Student: The target is a GyrI-like domain-containing protein.

Target sequence: MDAAPTTEPSLIDTDEVTTAVVHGVVPMAEIVAFFDSSFSEVAAALADQGIAPAGPAFARYAGPPGATADLEVGFPTHDPVSPHGEVRPGSLPAARVARTVHAGGFDGLGEAWASLGAWIDAQGLTPGPDLWEVYVTEPTPDMDPADLRTELSWTVRSA

Starting minibinder: QNYFFDIAIGAADFYLMLLKSPKGKEYRERFKRLLKDFDDLSEEEQEEVFEELKELEDEFLRQ

The predicted pose of the binder on its target:
Amino acid sequence: MDAAPTTEPSLIDTDEVTTAVVHGVVPMAEIVAFFDSSFSEVAAALADQGIAPAGPAFARYAGPPGATADLEVGFPTHDPVSPHGEVRPGSLPAARVARTVHAGGFDGLGEAWASLGAWIDAQGLTPGPDLWEVYVTEPTPDMDPADLRTELSWTVRSA
Amino acid sequence: QNYFFDIAIGAADFYLMLLKSPKGKEYRERFKRLLKDFDDLSEEEQEEVFEELKELEDEFLRQ
Repeated sequence: MDAAPTTEPSLIDTDEVTTAVVHGVVPMAEIVAFFDSSFSEVAAALADQGIAPAGPAFARYAGPPGATADLEVGFPTHDPVSPHGEVRPGSLPAARVARTVHAGGFDGLGEAWASLGAWIDAQGLTPGPDLWEVYVTEPTPDMDPADLRTELSWTVRSA
Repeated sequence: QNYFFDIAIGAADFYLMLLKSPKGKEYRERFKRLLKDFDDLSEEEQEEVFEELKELEDEFLRQ
């Protein structure tokens, strides 16, 4: 009987990705309300402007959260969105990142990020200023939580 | 244990799951209620909220 191996993180070079986002600096108590309004507003702006999302939803953090989260949430796009309400065009950086895929629900994501940070240190690198998670699986009401996948990316710098 | 980090980093994944479900409105409201006043809670109370959020996710996925 073999357990499935855990996917070891890797280093990759990413291209810049155009995005449509809402940005906030949000205390924990407001984080769910922020997601609620922000993903809906981005989706509505894209639909109104005839822009299709180029991939799954994501959240980008300006450093690991503390008492507040400094984040952007939204979707990648092929073309920049025109500003509308709180929605702005943005980008995910062209950067060297440490990347892994987390299997499972949200309650394990903190440990996955911590492990990715430790892995970066073990490579002799320094964690950079940006990290983002891409919600790769499309959730359904009948989905087994073990089938959820979240792609984690954390920029790196030389030590 | 830094429960703020765990909840903030992961909350969007659970939230997006809830959007796609017919029961999702109820669970989104319960998620918001569990986090109400989180920043003012003691460490012990924050741990209890985190455990309740884990149970909420498990409950939703069993349905």

Tutor: All structures and binding effects here are computed predictions, not measurements.

Student: Assume F4Y+D13Q+D39N is introduced into the binder. Is binding predicted to drop?

Tutor: No, it's predicted to rise sharply. In helix 2, binder Gln13 stays against target Tyr135 and adds a hydrogen bond to Thr150. The binder's loop residue Asn39 keeps hydrogen bonds to the target backbone at Met28 and Ala29 and adds Ala67. Binder Tyr4 covers target Met28, Gly66 and Ala67, as phenylalanine does. Neutral amides may suit these sites better than acids, though no mutation is isolated. This mutant becomes the parent sequence, the base for further changes.

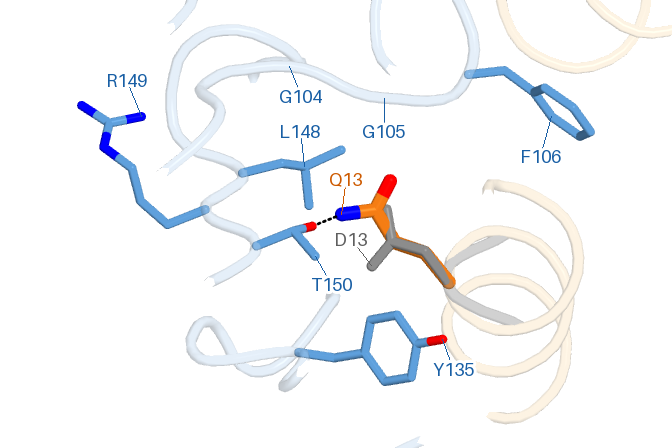
D13Q near target Tyr135 and Thr150, with the old side chain gray, the new one orange and target residues blue. These views use one predicted model apiece and draw its polar contacts as dashes; the text goes by what most predictions agree on, which may be fewer bonds.

Student: Is F5Y predicted to outperform the parent sequence?

Tutor: No, it underperforms. In helix 1, binder Tyr5 retains contact with target Pro64, Pro65 and Trp113 and adds Gly110. The contacts don't explain the decline, though burying a hydroxyl may be costly.

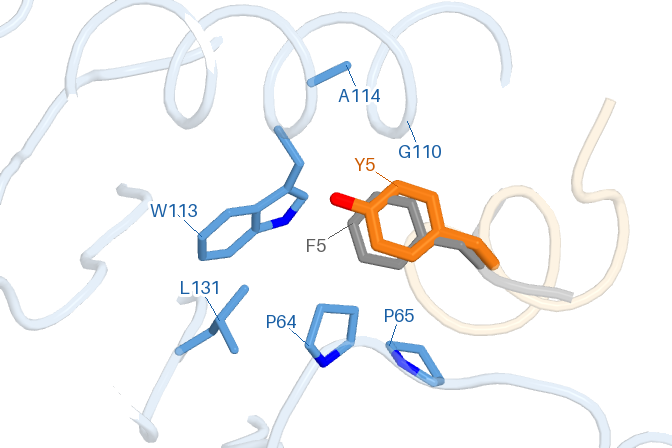
F5Y beside target Pro64, Pro65, Gly110 and Trp113.

Student: Up, down, or flat: predicted binding after M17A+K54V+E57M?

Tutor: Down. Binder Ala17 still touches target Pro139 but loses Leu148. In helix 4, binder Val54 stays against target Asp107, while binder Met57 loses glutamate's hydrogen bond to the target's Phe106 backbone. Either loss could contribute.

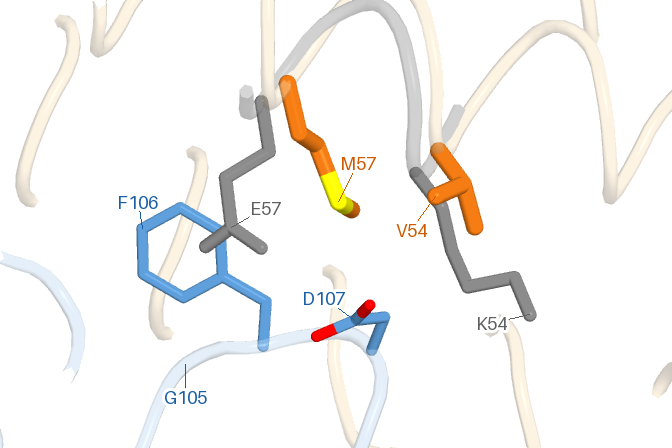
E57M and K54V near target Gly105, Phe106 and Asp107.

Student: How is predicted binding affected by Q13M?

Tutor: Negatively. Binder Met13 rests against target Gly105 and Tyr135 but gives up the hydrogen bond to Thr150, suggesting that packing cannot replace glutamine's polar tip.

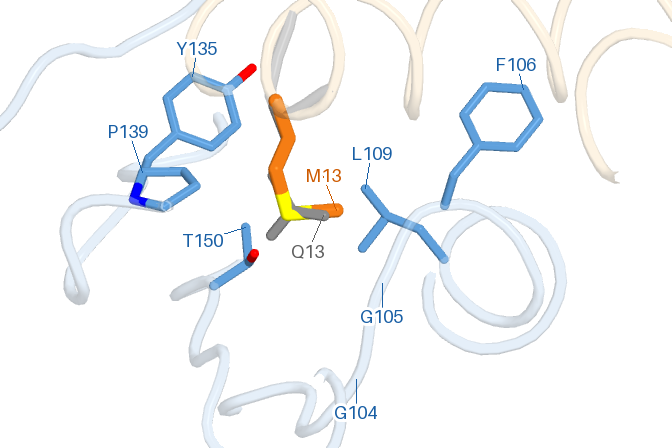
Q13M among target Gly105, Tyr135 and Thr150.

Student: What is the predicted consequence of Y4I+L16P+R28K?

Tutor: Decline, and a steep one. No reliable bound arrangement emerges. In the parent sequence, Tyr4 covers target Met28, Leu16 meets target Phe39 and Tyr135, and Arg28 pairs with target Asp36. Proline lacks a backbone NH and may disrupt helix 2, but the other mutations could share the blame.

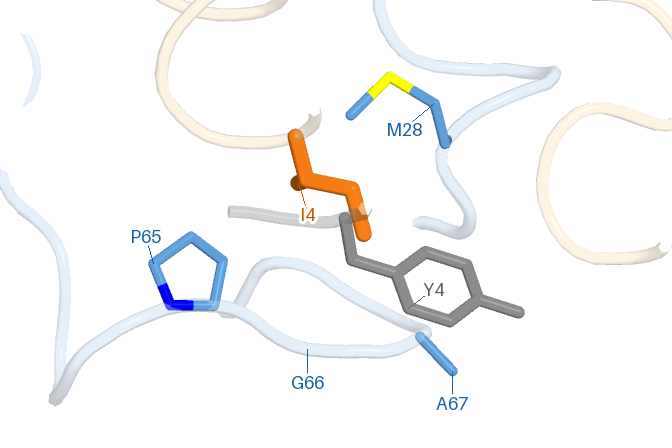
Y4I near target Met28, Gly66 and Ala67.

Student: Suppose the binder carries I7L+A8L+F14R. Is binding expected to drop?

Tutor: Yes, it's predicted to drop. Binder Leu7 keeps target Met28, and binder Arg14 leans more fully on target Phe106. Binder Leu8 touches more of the target but loses the backbone hydrogen bond to its Tyr61. Extra bulk at the end of helix 1 may prevent a close approach.

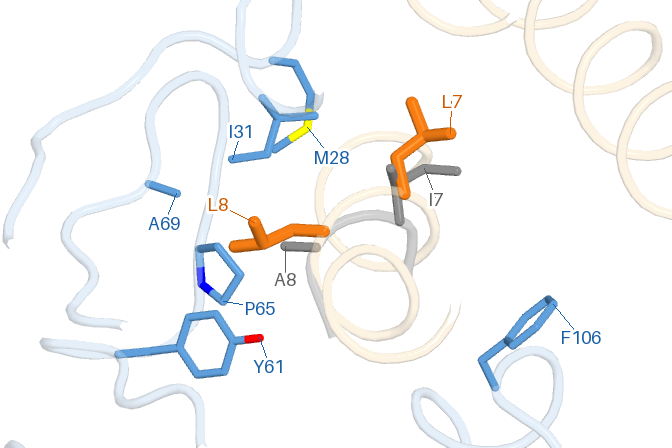
A8L and I7L near target Met28, Ile31, Tyr61 and Pro65.

Student: Does L35F beat the parent sequence in predicted binding?

Tutor: No, it falls far short. In helix 3, binder Leu35 only grazes the target, whereas phenylalanine presses on target Ala29 and Val32. Elsewhere, binder Ile9 loses target Tyr61 and binder Glu57 loses its hydrogen bond to target Phe106. The ring may wedge the surfaces out of register.

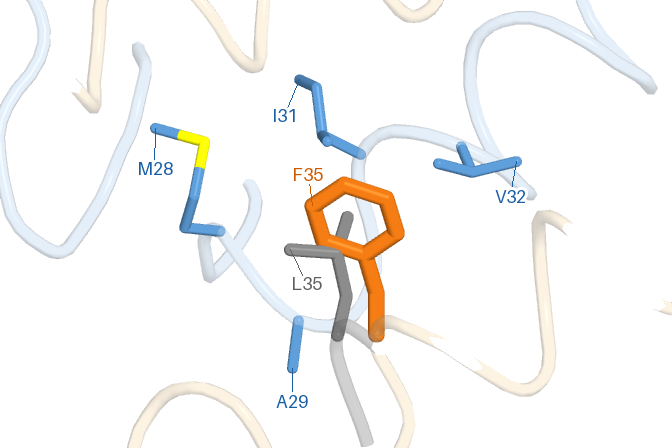
L35F beside target Ala29 and Val32.

Student: Is modelled binding up, down, or flat after M17D?

Tutor: Down. Binder Asp17 keeps target Pro139 but loses Leu148, and binder Ser21 leaves target Pro141. A short, charged side chain probably suits this nonpolar patch poorly.

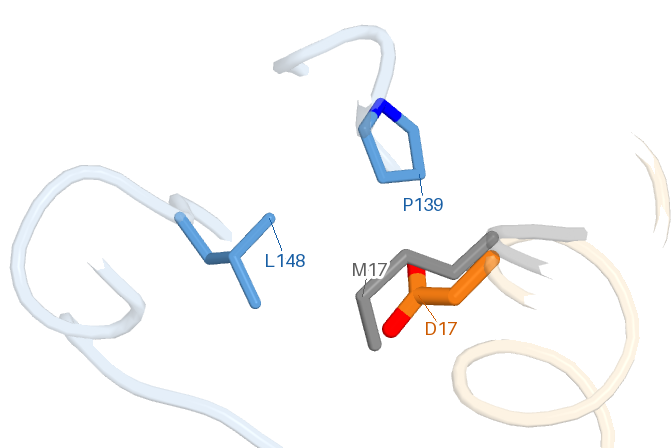
M17D beside target Pro139 and Leu148.

Student: What does Q13I do to predicted binding?

Tutor: It weakens it. Binder Ile13 touches target Phe106 in place of Tyr135 and Thr150, and binder Ala8 loses its backbone hydrogen bond to target Tyr61. Isoleucine's branched, nonpolar side chain cannot hydrogen-bond and may disturb the nearby fit.

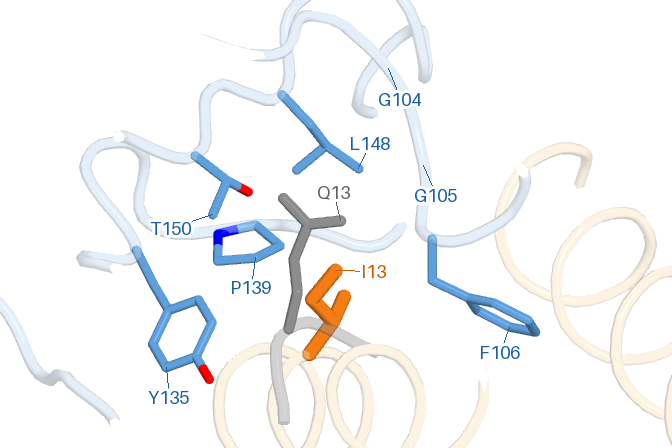
Q13I among target Phe106, Tyr135 and Thr150.

Student: Describe the predicted effect of I9M.

Tutor: Improvement, a large one. In the loop after helix 1, binder Met9 keeps target Tyr61, Pro65, Trp113 and Glu133 while losing Leu109. Binder Gly10 gains a backbone hydrogen bond to target Glu133, and binder Ala12 reaches target Phe39. A flexible, unbranched side chain may let the loop settle better. This is the new parent sequence.

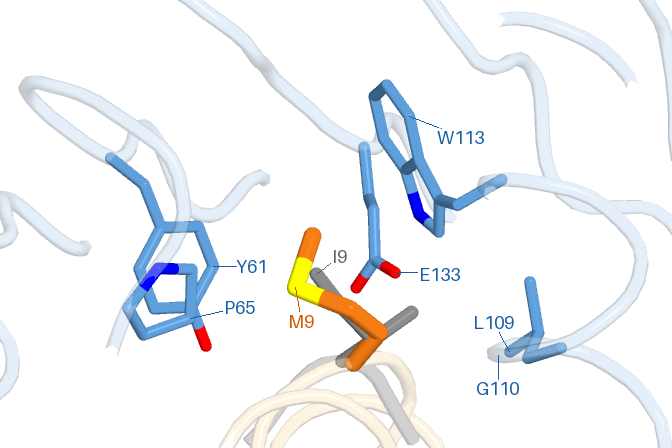
I9M among target Tyr61, Pro65, Trp113 and Glu133.

Student: Assume Q13L+F38Y+N39R comes in. Is binding predicted to fall?

Tutor: Yes, steeply. Binder Arg39 loses asparagine's hydrogen bonds to the target backbone at Met28, Ala29 and Ala67. Binder Leu13 loses glutamine's bond, which in this parent goes to the target's Gly104 backbone. Binder Tyr38 keeps target Met28 but not Ala29. The missing polar anchors are a plausible cause.

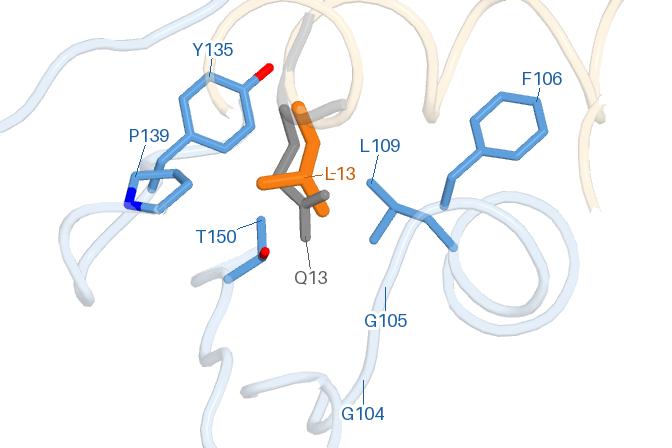
Q13L near target Gly104, Gly105, Tyr135 and Pro139.

Student: Is Q13L+Y15L+R28Y expected to bind better than the parent sequence?

Tutor: No, worse. Binder Leu13 again lacks the bond to target Gly104. Binder Leu15 loses tyrosine's contacts with target Val32 and Phe39 and its hydrogen bond to Asp36. Binder Tyr28 replaces a salt bridge to that aspartate with a hydrogen bond and touches target Val32, apparently without compensating.

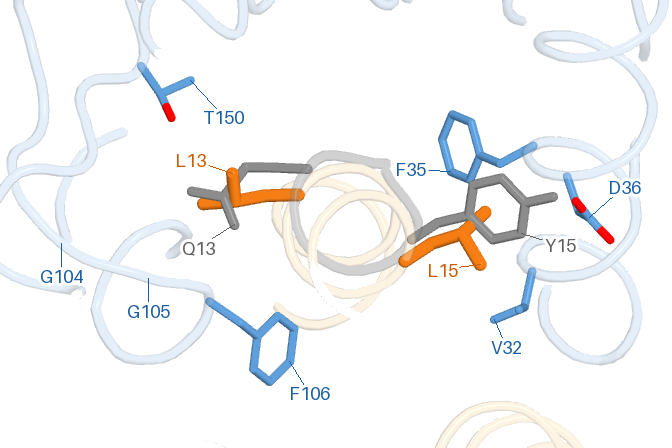
Q13L and Y15L with target Val32, Phe35, Asp36 and Gly104.

Student: Up, down, or flat: computed binding after M17R+K20A+K32I?

Tutor: Far down. Binder Lys20 and Lys32 form salt bridges to target Glu138 and Asp36 respectively, and both vanish. Binder Arg17 retains target Pro139 and Leu148 but brings charge to a nonpolar patch. Lost and misplaced charges may both hurt.

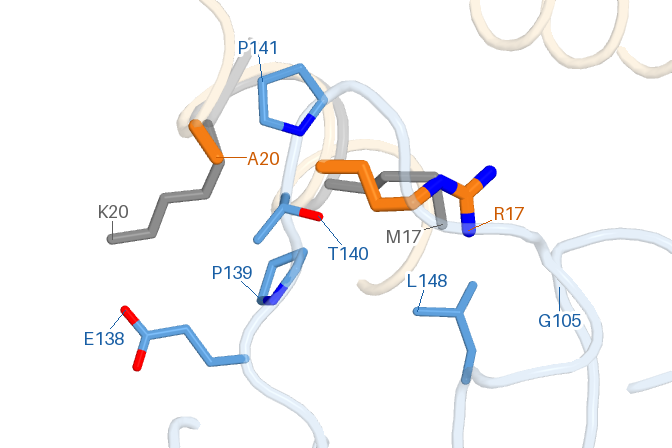
M17R and K20A near target Glu138, Pro139, Pro141 and Leu148.

Student: How is modelled binding affected by A8G+F14L+R28I?

Tutor: Positively. Binder Gly8 sheds contacts with target Met28 and Pro65 but keeps the backbone hydrogen bond to Tyr61. Binder Leu14 sits against target Phe106, which phenylalanine only brushes. Binder Ile28 gives up the salt bridge to target Asp36, so that pairing seems dispensable. A closer fit around target Phe106 may help, though credit can't be assigned. This mutant becomes the parent sequence.

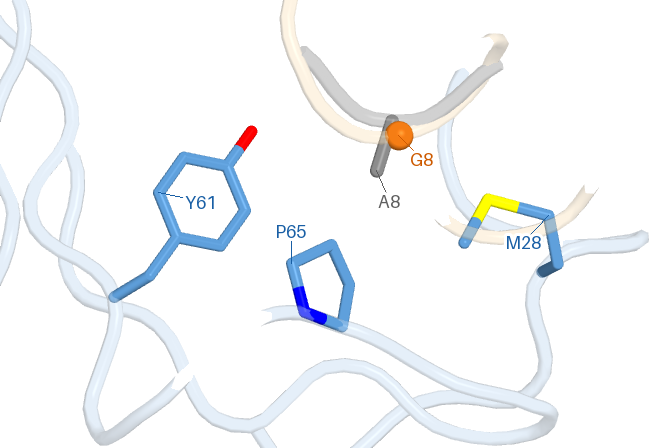
A8G beside target Met28, Tyr61 and Pro65.

Student: A verdict on the predicted effect of I7A+Y15A+F38I?

Tutor: Decline, by a wide margin. Binder position 7 has little contact either way, and binder Ile38 retains target Met28 and Ala29. Binder Ala15, however, loses target Val32 and the hydrogen bond to Asp36. The binder shifts, and its Gly8 and Met9 leave target Tyr61. The tyrosine may help set the whole orientation.

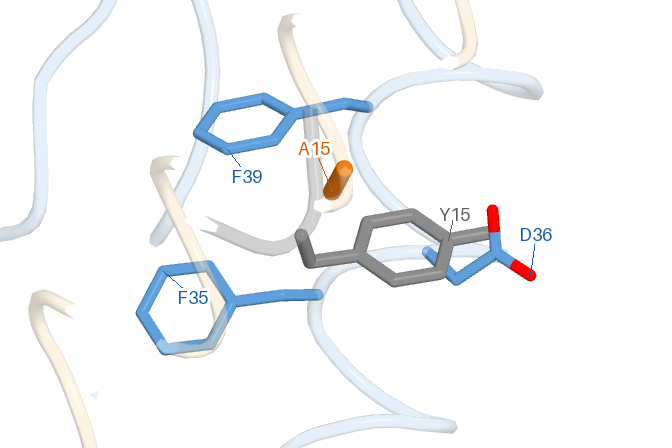
Y15A near target Phe35, Asp36 and Phe39, with the old binder overlaid on the new pose.

Student: If L16S is introduced, is binding predicted to drop?

Tutor: Yes, it is. Binder Leu16 lies against target Phe39 and Tyr135, while serine scarcely reaches the latter. These aromatic rings probably need a larger hydrophobic partner.

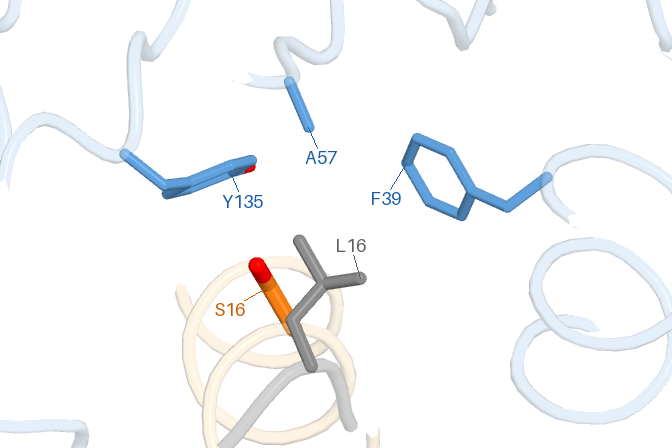
L16S near target Phe39, Ala57 and Tyr135.

Student: Does M17S+S21P+F38Y outperform the parent sequence in the predictions?

Tutor: No, it does much worse, with no dependable placement on the target. In the parent, Met17 and Ser21 meet target Pro139 and Pro141, and binder Phe38 meets target Met28 and Ala29. Proline might distort the loop after helix 2, but there are no trustworthy new contacts to judge by.

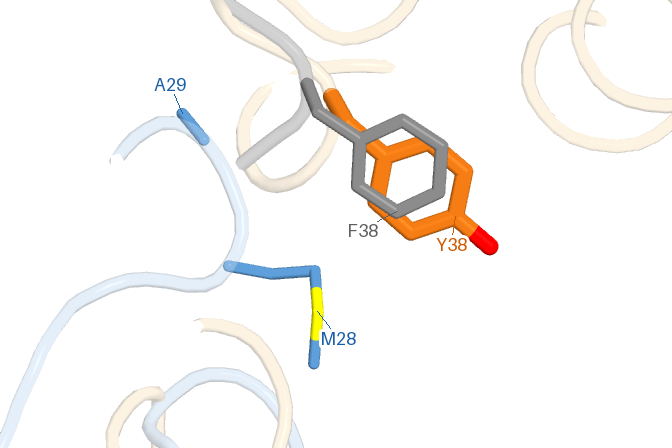
F38Y near target Met28 and Ala29, with the mutant overlaid on the parent's pose.

Student: Does predicted binding go up, go down, or stay flat with Y4F+A12R+Q13Y?

Tutor: Sharply down, again without a convincing complex. Binder position 4 simply reverts to its starting residue. In the parent, Ala12 nestles against target Phe35 and Tyr135, and binder Gln13 now bonds to the target's Phe106 backbone. Arginine and tyrosine may overcrowd that stretch.

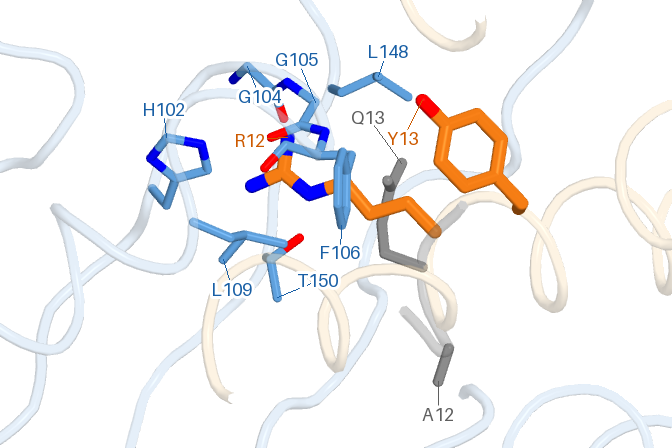
Q13Y and A12R near target Gly105, Phe106 and Thr150, with the mutant overlaid on the parent's pose.

Student: How is predicted binding affected by E57Q?

Tutor: It isn't, really. Binder Gln57 keeps the hydrogen bond to the target's Phe106 backbone and bonds to the side chain of Asp107 instead of its backbone. The negative charge seems unnecessary, and the parent sequence stays.

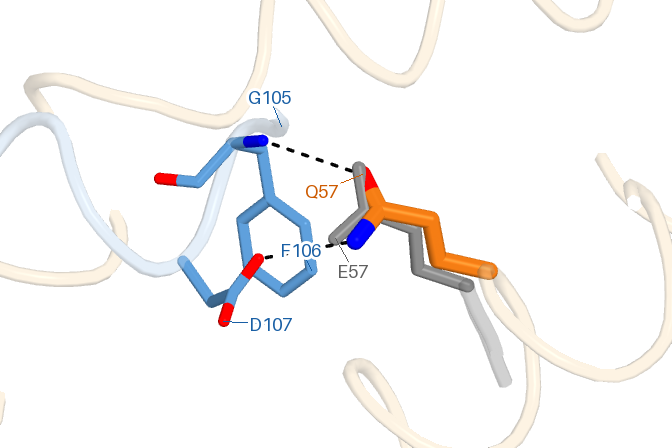
E57Q beside target Gly105, Phe106 and Asp107.

Student: Which design is best overall?

Tutor: The one carrying F4Y+A8G+I9M+D13Q+F14L+R28I+D39N. It has a confidently modelled interface and is predicted to bind far better than the start.

Its sequence: QNYYFDIGMGAAQLYLMLLKSPKGKEYIERFKRLLKDFNDLSEEEQEEVFEELKELEDEFLRQ

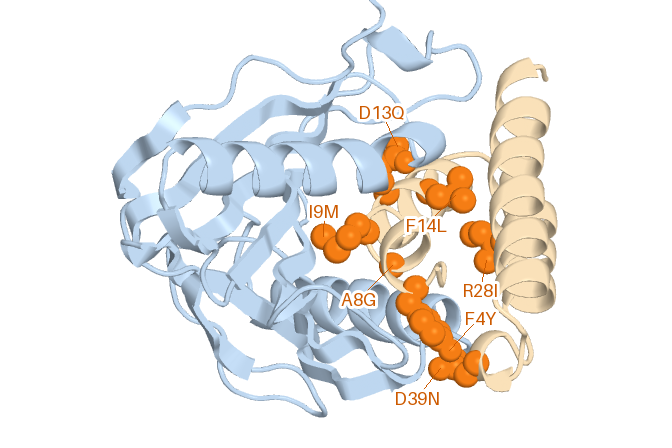
The final complex, with the target pale blue, the binder pale orange and side chains that differ from the start as orange spheres.

Student: What does this target want from a binder?

Tutor: The predictions favor a snug hydrophobic fit secured by hydrogen bonds. The clearest single gain is flexible methionine at binder position 9, against target Tyr61, Pro65 and Trp113, flanked by small residues whose backbones bond to the target. Along helix 2, they favor small Ala12, polar Gln13, aromatic Tyr15 bonding to target Asp36, and nonpolar side chains at 14, 16 and 17.

Around that core, the favored binder has Phe5 against target Trp113, Asn39 and either Glu57 or Gln57 bonding to the target backbone, and lysines at 20 and 32 facing target acids. Several of these preferences rest only on combined mutations.

The predictions argue against a hydroxyl on binder Phe5, nonpolar replacements at 13, serine at 16, aspartate at 17 and a bulky ring at 35. Less certainly, they also discourage large residues at 8 and 12 and proline within helix 2.